Nanobody design against a helix-turn-helix DNA-binding domain protein

The chemical problem at this site was to cover exposed hydrophobic side chains without stranding the polar groups beside them. The target, a helix-turn-helix DNA-binding domain protein, presented a mostly helical face on which methionines, valines and alanines lay among arginines, asparagines and serines. All structures and binding effects described here were predicted by computer, and none was measured.

Target sequence: MSDNQATDGPRFPHVHVELVGQDGNAMSIIGRVAAALRGGGADTREVNQFVNEAMSGDYDNVIATACRWVEVS

Starting nanobody: EVQLLESGGGLVQAGDSLRLSCAASGRTSGIIIMGWFRQAPGKEREFVAAINWIGGVTYYADSVKGRFTISRDNAKNTVYLQMNSLKPEDTAIYYCAALELGDTDEGADGEDIDYWGQGTQVTVSS

Predicted structure:
Amino acid sequence: MSDNQATDGPRFPHVHVELVGQDGNAMSIIGRVAAALRGGGADTREVNQFVNEAMSGDYDNVIATACRWVEVS
Amino acid sequence: EVQLLESGGGLVQAGDSLRLSCAASGRTSGIIIMGWFRQAPGKEREFVAAINWIGGVTYYADSVKGRFTISRDNAKNTVYLQMNSLKPEDTAIYYCAALELGDTDEGADGEDIDYWGQGTQVTVSS
Repeated sequence: MSDNQATDGPRFPHVHVELVGQDGNAMSIIGRVAAALRGGGADTREVNQFVNEAMSGDYDNVIATACRWVEVS
Repeated sequence: EVQLLESGGGLVQAGDSLRLSCAASGRTSGIIIMGWFRQAPGKEREFVAAINWIGGVTYYADSVKGRFTISRDNAKNTVYLQMNSLKPEDTAIYYCAALELGDTDEGADGEDIDYWGQGTQVTVSS
């Protein structure tokens, strides 16, 4: 039962990020994912797209965006 | 290297407004996000607001939503924090912060904020 995942798999499935949101600091989470994306081969345009998407909503959107781009654990 | 210089702090009365500025200088072309944190006496540093460098999308901590506004002037490499309806609880040292997109992965596991300013004191008396 996973048809909601038809486009599933993050854009960079080989990039893994642990999100230990101890204080819910969105800026640190976005920075950690952006750095991981860059190290995983994302170009500057792709990283900027991630940042724009992550910041475009609330804290839940930051987490949801991270999950769309990288493997979150 | 990037240097961040805050200004605009001071002593005000509850209900007043202040505008903080943070000018970035040096090799700023890699900055992707700038923002503000604050640290009150006896407390841990806490996130206040951020703005992405491209696109101008803003993000706020719940405690300041509706009262504080972050903005940027990319021609001047400067971000601003407009603080309205100030409360004694807003008393803190306010720090500018910047995230840079580096070309190495050595920072992926450590602290995520690359640059901090020296801080500017904001004191709100009741």

Every change was made in the binder, and each round was built on and compared with the running best, initially the starting nanobody. Both chains had an N52 and a Y59, so target residues are labelled as such.

Round 1. G35F put an aromatic ring in CDR1, where the glycine had only grazed target M27. Predicted affinity fell, and the change was dropped. F35 lay against target M27, as did binder A50 and Y59, but I33 lost target M27 and I30, and framework F37 lost target N25. The ring probably displaced existing packing around the methionine.

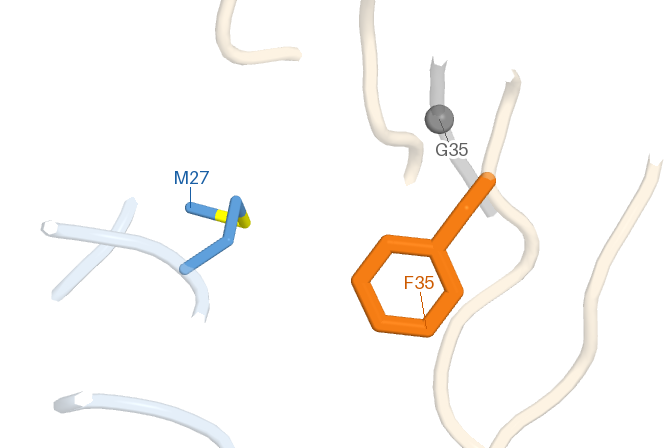
G35F beside target M27, with the old side chain gray, the new one orange and target residues blue. Dashes in these pictures mark polar contacts in a single prediction; a bond that most other predictions lack is treated as absent in the text.

Round 2. G35Y, Y59N and D112N were tried together. G35 had sat near target M27. Binder Y59, in CDR2, had covered target A26, M55, D58 and V62 and hydrogen-bonded to the backbone of target Y59. D112, in CDR3, had touched target S28 and formed a salt bridge with target R32. The set was expected to hurt and was not kept. Y35 hydrogen-bonded to the target backbone at M27, and N59 at target M55 and G57, but N112 barely reached its former partners. The new bonds apparently did not repay the lost packing and charge pairing.

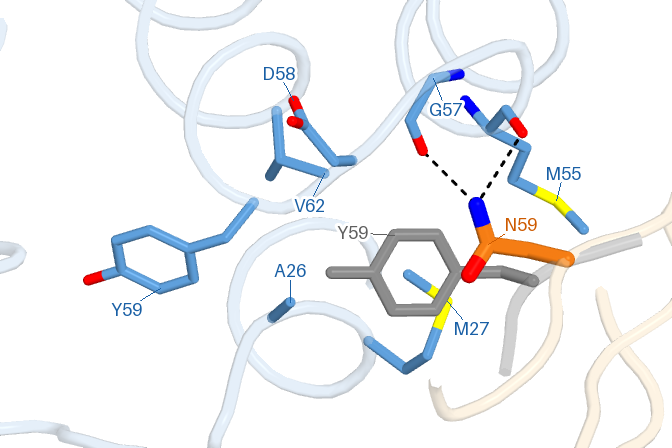
Y59N among target A26, M27, M55, G57, D58, Y59 and V62.

Round 3. A50I and N52D in CDR2 were combined with A97E in CDR3. Both alanines had brushed target M27, A50 also target M55, while binder N52 had hydrogen-bonded to target N52 and rested on target M55. The result was a fall in predicted affinity, leaving the running best as it was. I50 and E97 both met target M27, but framework F47 lost it, and D52 lay against target V51 and M55 without the hydrogen bond. Placing carboxylates against hydrophobic side chains may have been costly.

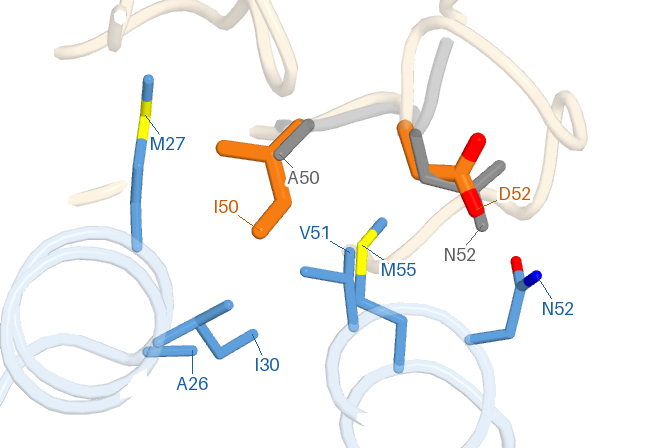
N52D and A50I with target M27, I30, V51, N52 and M55.

Round 4. The changes were I32K in CDR1, and L101R and D105N in CDR3. I32 had made glancing contact with target A34, N48 and V51, L101 had leaned on target R38 and V47, and D105 had no steady partner. Predicted affinity fell sharply, and all three were discarded. The binder could not be placed reliably, so there were no new contacts to read. Repulsion between R101 and target R38 was one possible cause.

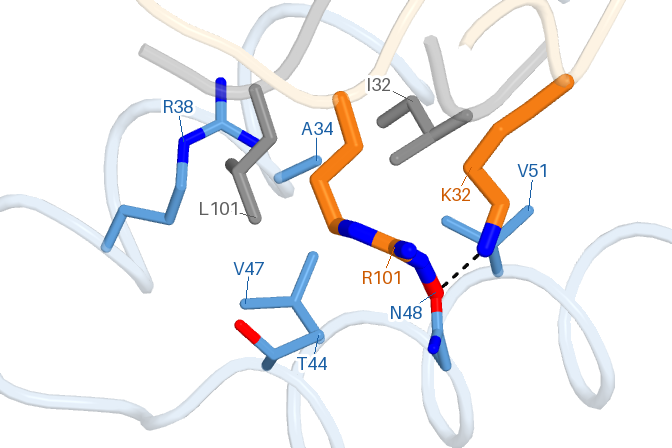
L101R and I32K with target A34, R38, T44, V47, N48 and V51.

Round 5. M34F and G35F in CDR1 came with Y59A. M34 and G35 had scarcely touched target M27, whereas binder Y59 had spanned the patch from target A26 to target V62. This combination was expected to hurt badly and was rejected. No dependable bound arrangement emerged. Adding bulk near target M27 while removing the tyrosine ring plausibly disturbed two parts of the interface at once.

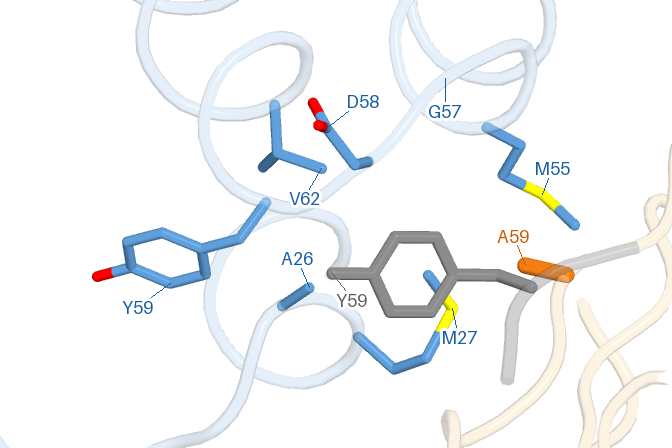
Y59A with target A26, M27, M55, G57, D58, Y59 and V62.

Round 6. L99V shortened a CDR3 side chain that had lain against target M27 and G31. Predicted affinity rose, and this design became the running best. V99 kept both partners, while A50 closed onto target M27 and I33 lost target M55. A helical glycine such as target G31 permits a close approach, so the smaller valine may have let the surfaces settle together.

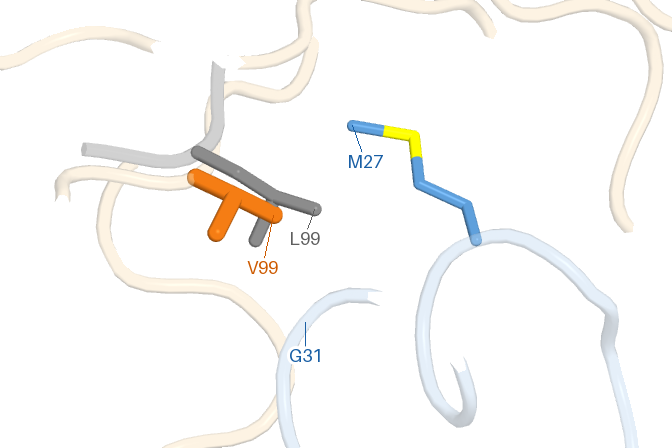
L99V next to target M27 and G31.

Round 7. Y59W enlarged the ring that had covered target A26, M55, D58 and V62, replacing the residue that bonded to the backbone of target Y59. A large fall in predicted affinity followed, and the tyrosine stayed. The complex could not be modelled with confidence. Tryptophan is bulkier and lacks a hydroxyl, which suggested that this patch needed the shape or hydrogen bonding of tyrosine as well as an aromatic surface.

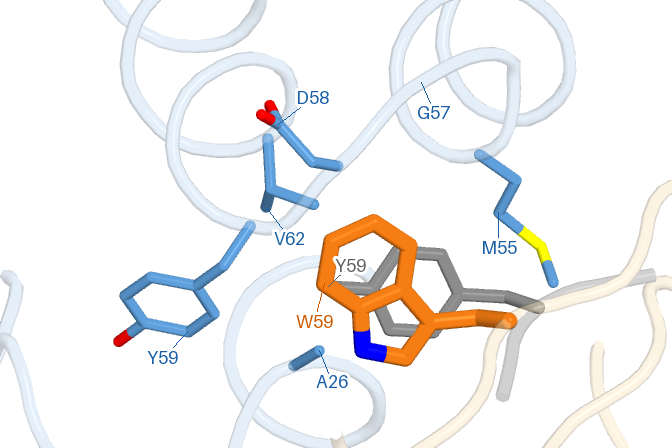
Y59W with target A26, M55, G57, D58, Y59 and V62.

Round 8. V57L in CDR2 was paired with D112Q. V57 had rested on target M55, and D112 had touched target S28 and paired with target R32. Together they lowered predicted affinity, and neither was retained. L57 spread over target N52, M55 and S56, while Q112 still contacted target S28 and R32 but made no salt bridge. The missing charge was a likely cost, although its effect could not be separated from that of the leucine.

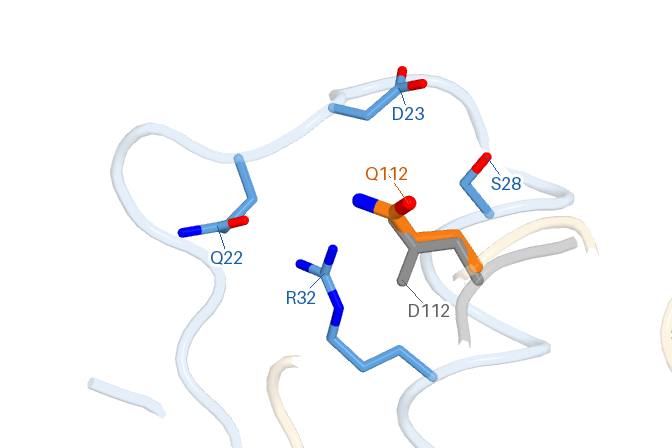
D112Q with target Q22, D23, S28 and R32.

Round 9. G110A and I113L both lay in CDR3, where G110 had no lasting target contact and I113 had pressed on target M27. The pair was expected to hurt, so the running best stood. A110 remained free of the target, and L113 left target M27 to skim target G31, R32 and A35. Binder A97 gained target M27, but F47 lost it and binder Y59 lost target V62. Either the different branching or a stiffer loop may have shifted the binder.

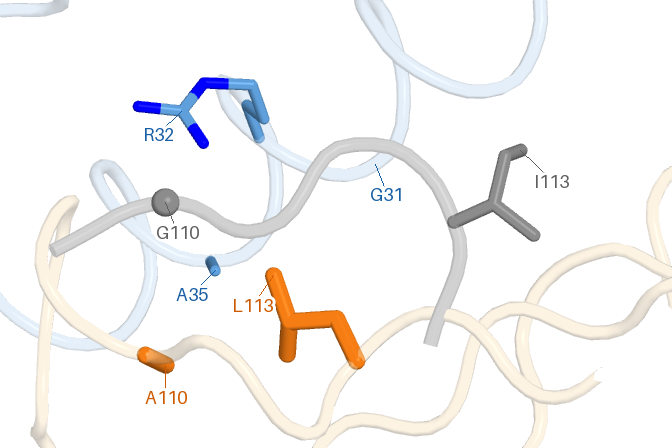
I113L and G110A with target G31, R32 and A35, the old binder laid onto the new pose.

Round 10. L101F, A108S and I113L were made together in CDR3. L101 had contacted target R38 and V47, A108 had just reached target A35 and G39, and I113 had sat on target M27. Predicted affinity fell steeply, and the set was dropped. F101 kept the same partners, S108 had no stable one, and L113 touched target M27 and S28. The unchanged D112, however, lost target S28 and its salt bridge to target R32, which may have accounted for part of the fall.

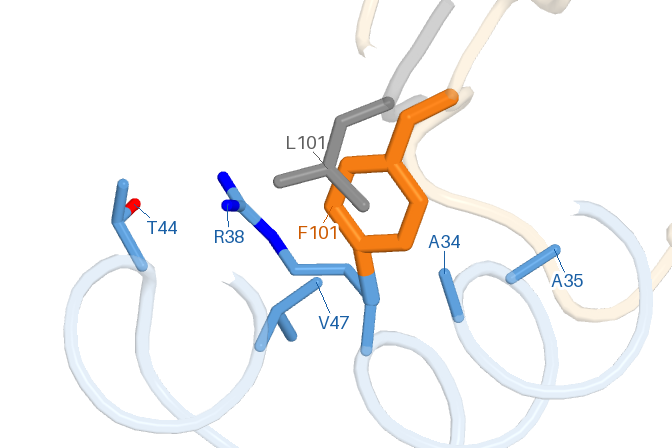
L101F with target A34, A35, R38, T44 and V47.

Round 11. G35Q and V57F enlarged a glycine at the edge of target M27 and a valine lying on target M55. They were expected to hurt greatly and were not carried forward. Q35 met target M27 and F57 covered target N52, M55 and S56, but F37 lost target M27 and binder Y59 lost target M55 and V62. As in round 1, larger side chains seemed to gain contacts at their neighbours' expense.

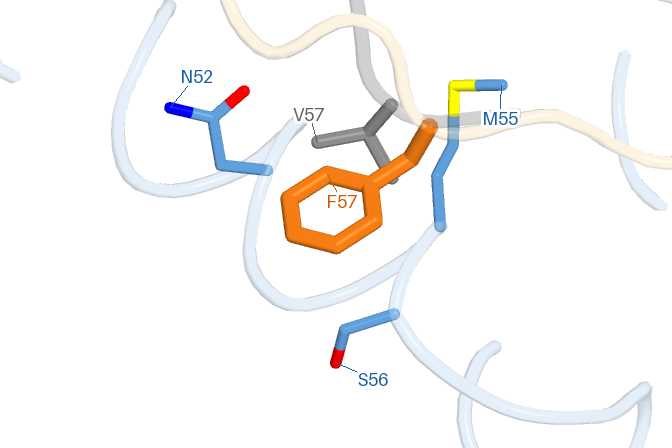
V57F beside target N52, M55 and S56.

Round 12. I54R and V57T made CDR2 more polar. I54 had lightly brushed target N48, and V57 had contacted target M55. The pair raised predicted affinity, and both entered the running best. R54 remained marginal to the interface. T57 kept target M55 and took over the hydrogen bond to target N52 from binder N52, which now lay against target V51. Threonine adds a hydroxyl to a valine-like shape and probably suited this mixed surface, though R54 may also have contributed.

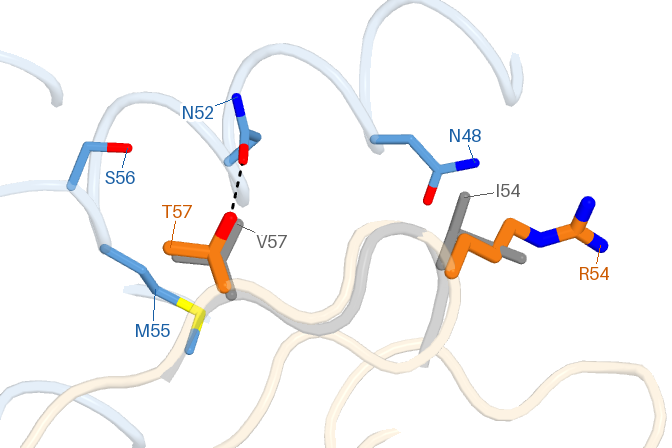
V57T and I54R with target N48, N52, M55 and S56.

Round 13. T57I, Y59L and L101I came next. T57 had bonded to target N52 and touched target M55, binder Y59 had held its broad patch and backbone bond, and L101 had met target R38 and V47. Predicted affinity fell a long way, and none was kept. I57 made no hydrogen bond, although binder N52 regained its own. L59 retained only target A26, and I101 exchanged target R38 for target T44. The shrunken contact at position 59 was a likely contributor.

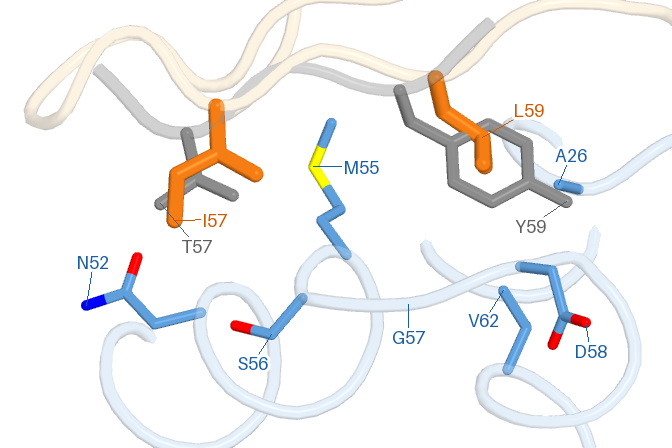
Y59L and T57I with target A26, N52, M55, D58 and V62.

Round 14. T57V and I113L replaced the threonine that had engaged target N52 and M55 and the isoleucine on target M27. These changes were expected to hurt and were set aside. V57 kept target M55, the hydrogen bond returned to binder N52, and L113 stayed on target M27 while A50 lost it. This was consistent with a useful hydroxyl at position 57, but I113L could equally have been responsible.

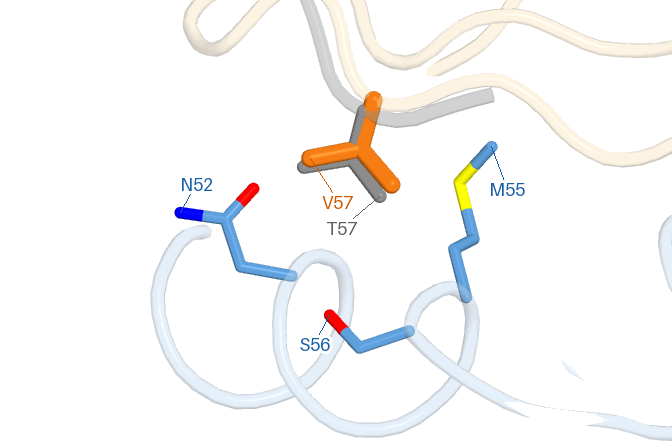
T57V beside target N52, M55 and S56.

Round 15. E100D, A108S and E111A altered three CDR3 residues, none of which had a persistent target contact in the running best. Predicted affinity rose, and all three were carried forward. The new residues also stayed clear of the target, so their own contacts did not explain the gain. L101, however, left target V47 for target A34 and A35, and its backbone hydrogen-bonded to target R38. A shift in the loop's shape or charge may have been the cause.

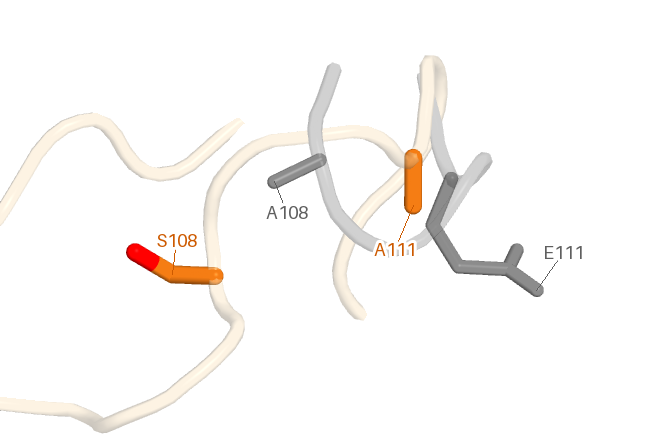
E111A and A108S, with no target residue near enough to be drawn.

Round 16. Y59L was combined with D109M in CDR3. Binder Y59 had still covered target A26, M55, D58 and V62 and bonded to the target backbone, while D109 had grazed target A35. The outcome was lower predicted affinity, and both were discarded. L59 touched only target D58, and M109 found no steady partner. As in round 13, leucine appeared unable to replace the tyrosine's reach and hydrogen bond.

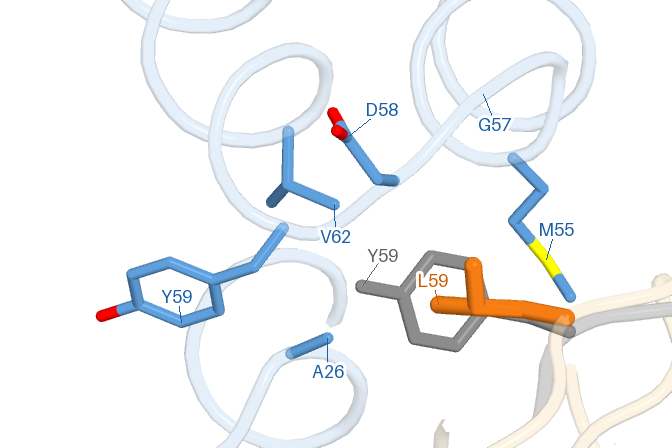
Y59L with target A26, M55, G57, D58, Y59 and V62.

The best design overall was that of round 15, carrying I54R, V57T, L99V, E100D, A108S and E111A. Its predicted affinity was far above that of the start, and its interface was modelled with confidence.

Final nanobody: EVQLLESGGGLVQAGDSLRLSCAASGRTSGIIIMGWFRQAPGKEREFVAAINWRGGTTYYADSVKGRFTISRDNAKNTVYLQMNSLKPEDTAIYYCAAVDLGDTDEGSDGADIDYWGQGTQVTVSS

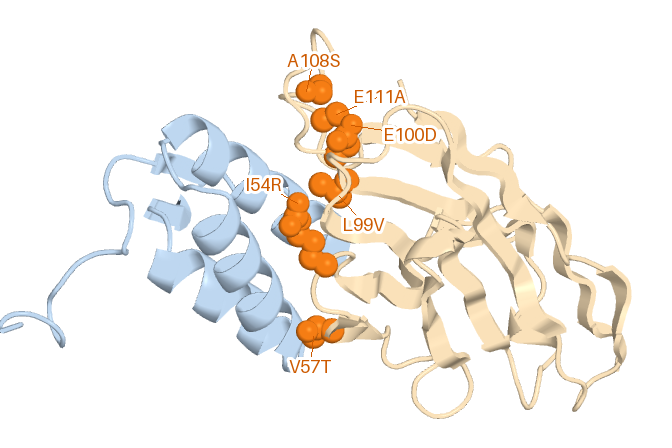
The whole final complex, with the target pale blue, the binder pale orange and side chains that differ from the start as orange spheres.

The predictions favored a snug hydrophobic surround for target M27, made of binder I33, F37, F47, A50 and I113, with a compact valine at binder position 99 against target G31. They favored tyrosine at binder position 59, for broad packing and a backbone hydrogen bond, and aspartate at 112, opposite target R32. The best design also placed a small polar threonine at 57 beside target N52 and M55, and L101 against target A34 and A35. Designs fared worse when they enlarged binder G35 or position 57, replaced binder Y59 or L101, neutralized D112 or carried I113L, although among these only G35F and Y59W were tested alone. In general, the predictions favored preserving the close fit and polar pairings over adding bulk.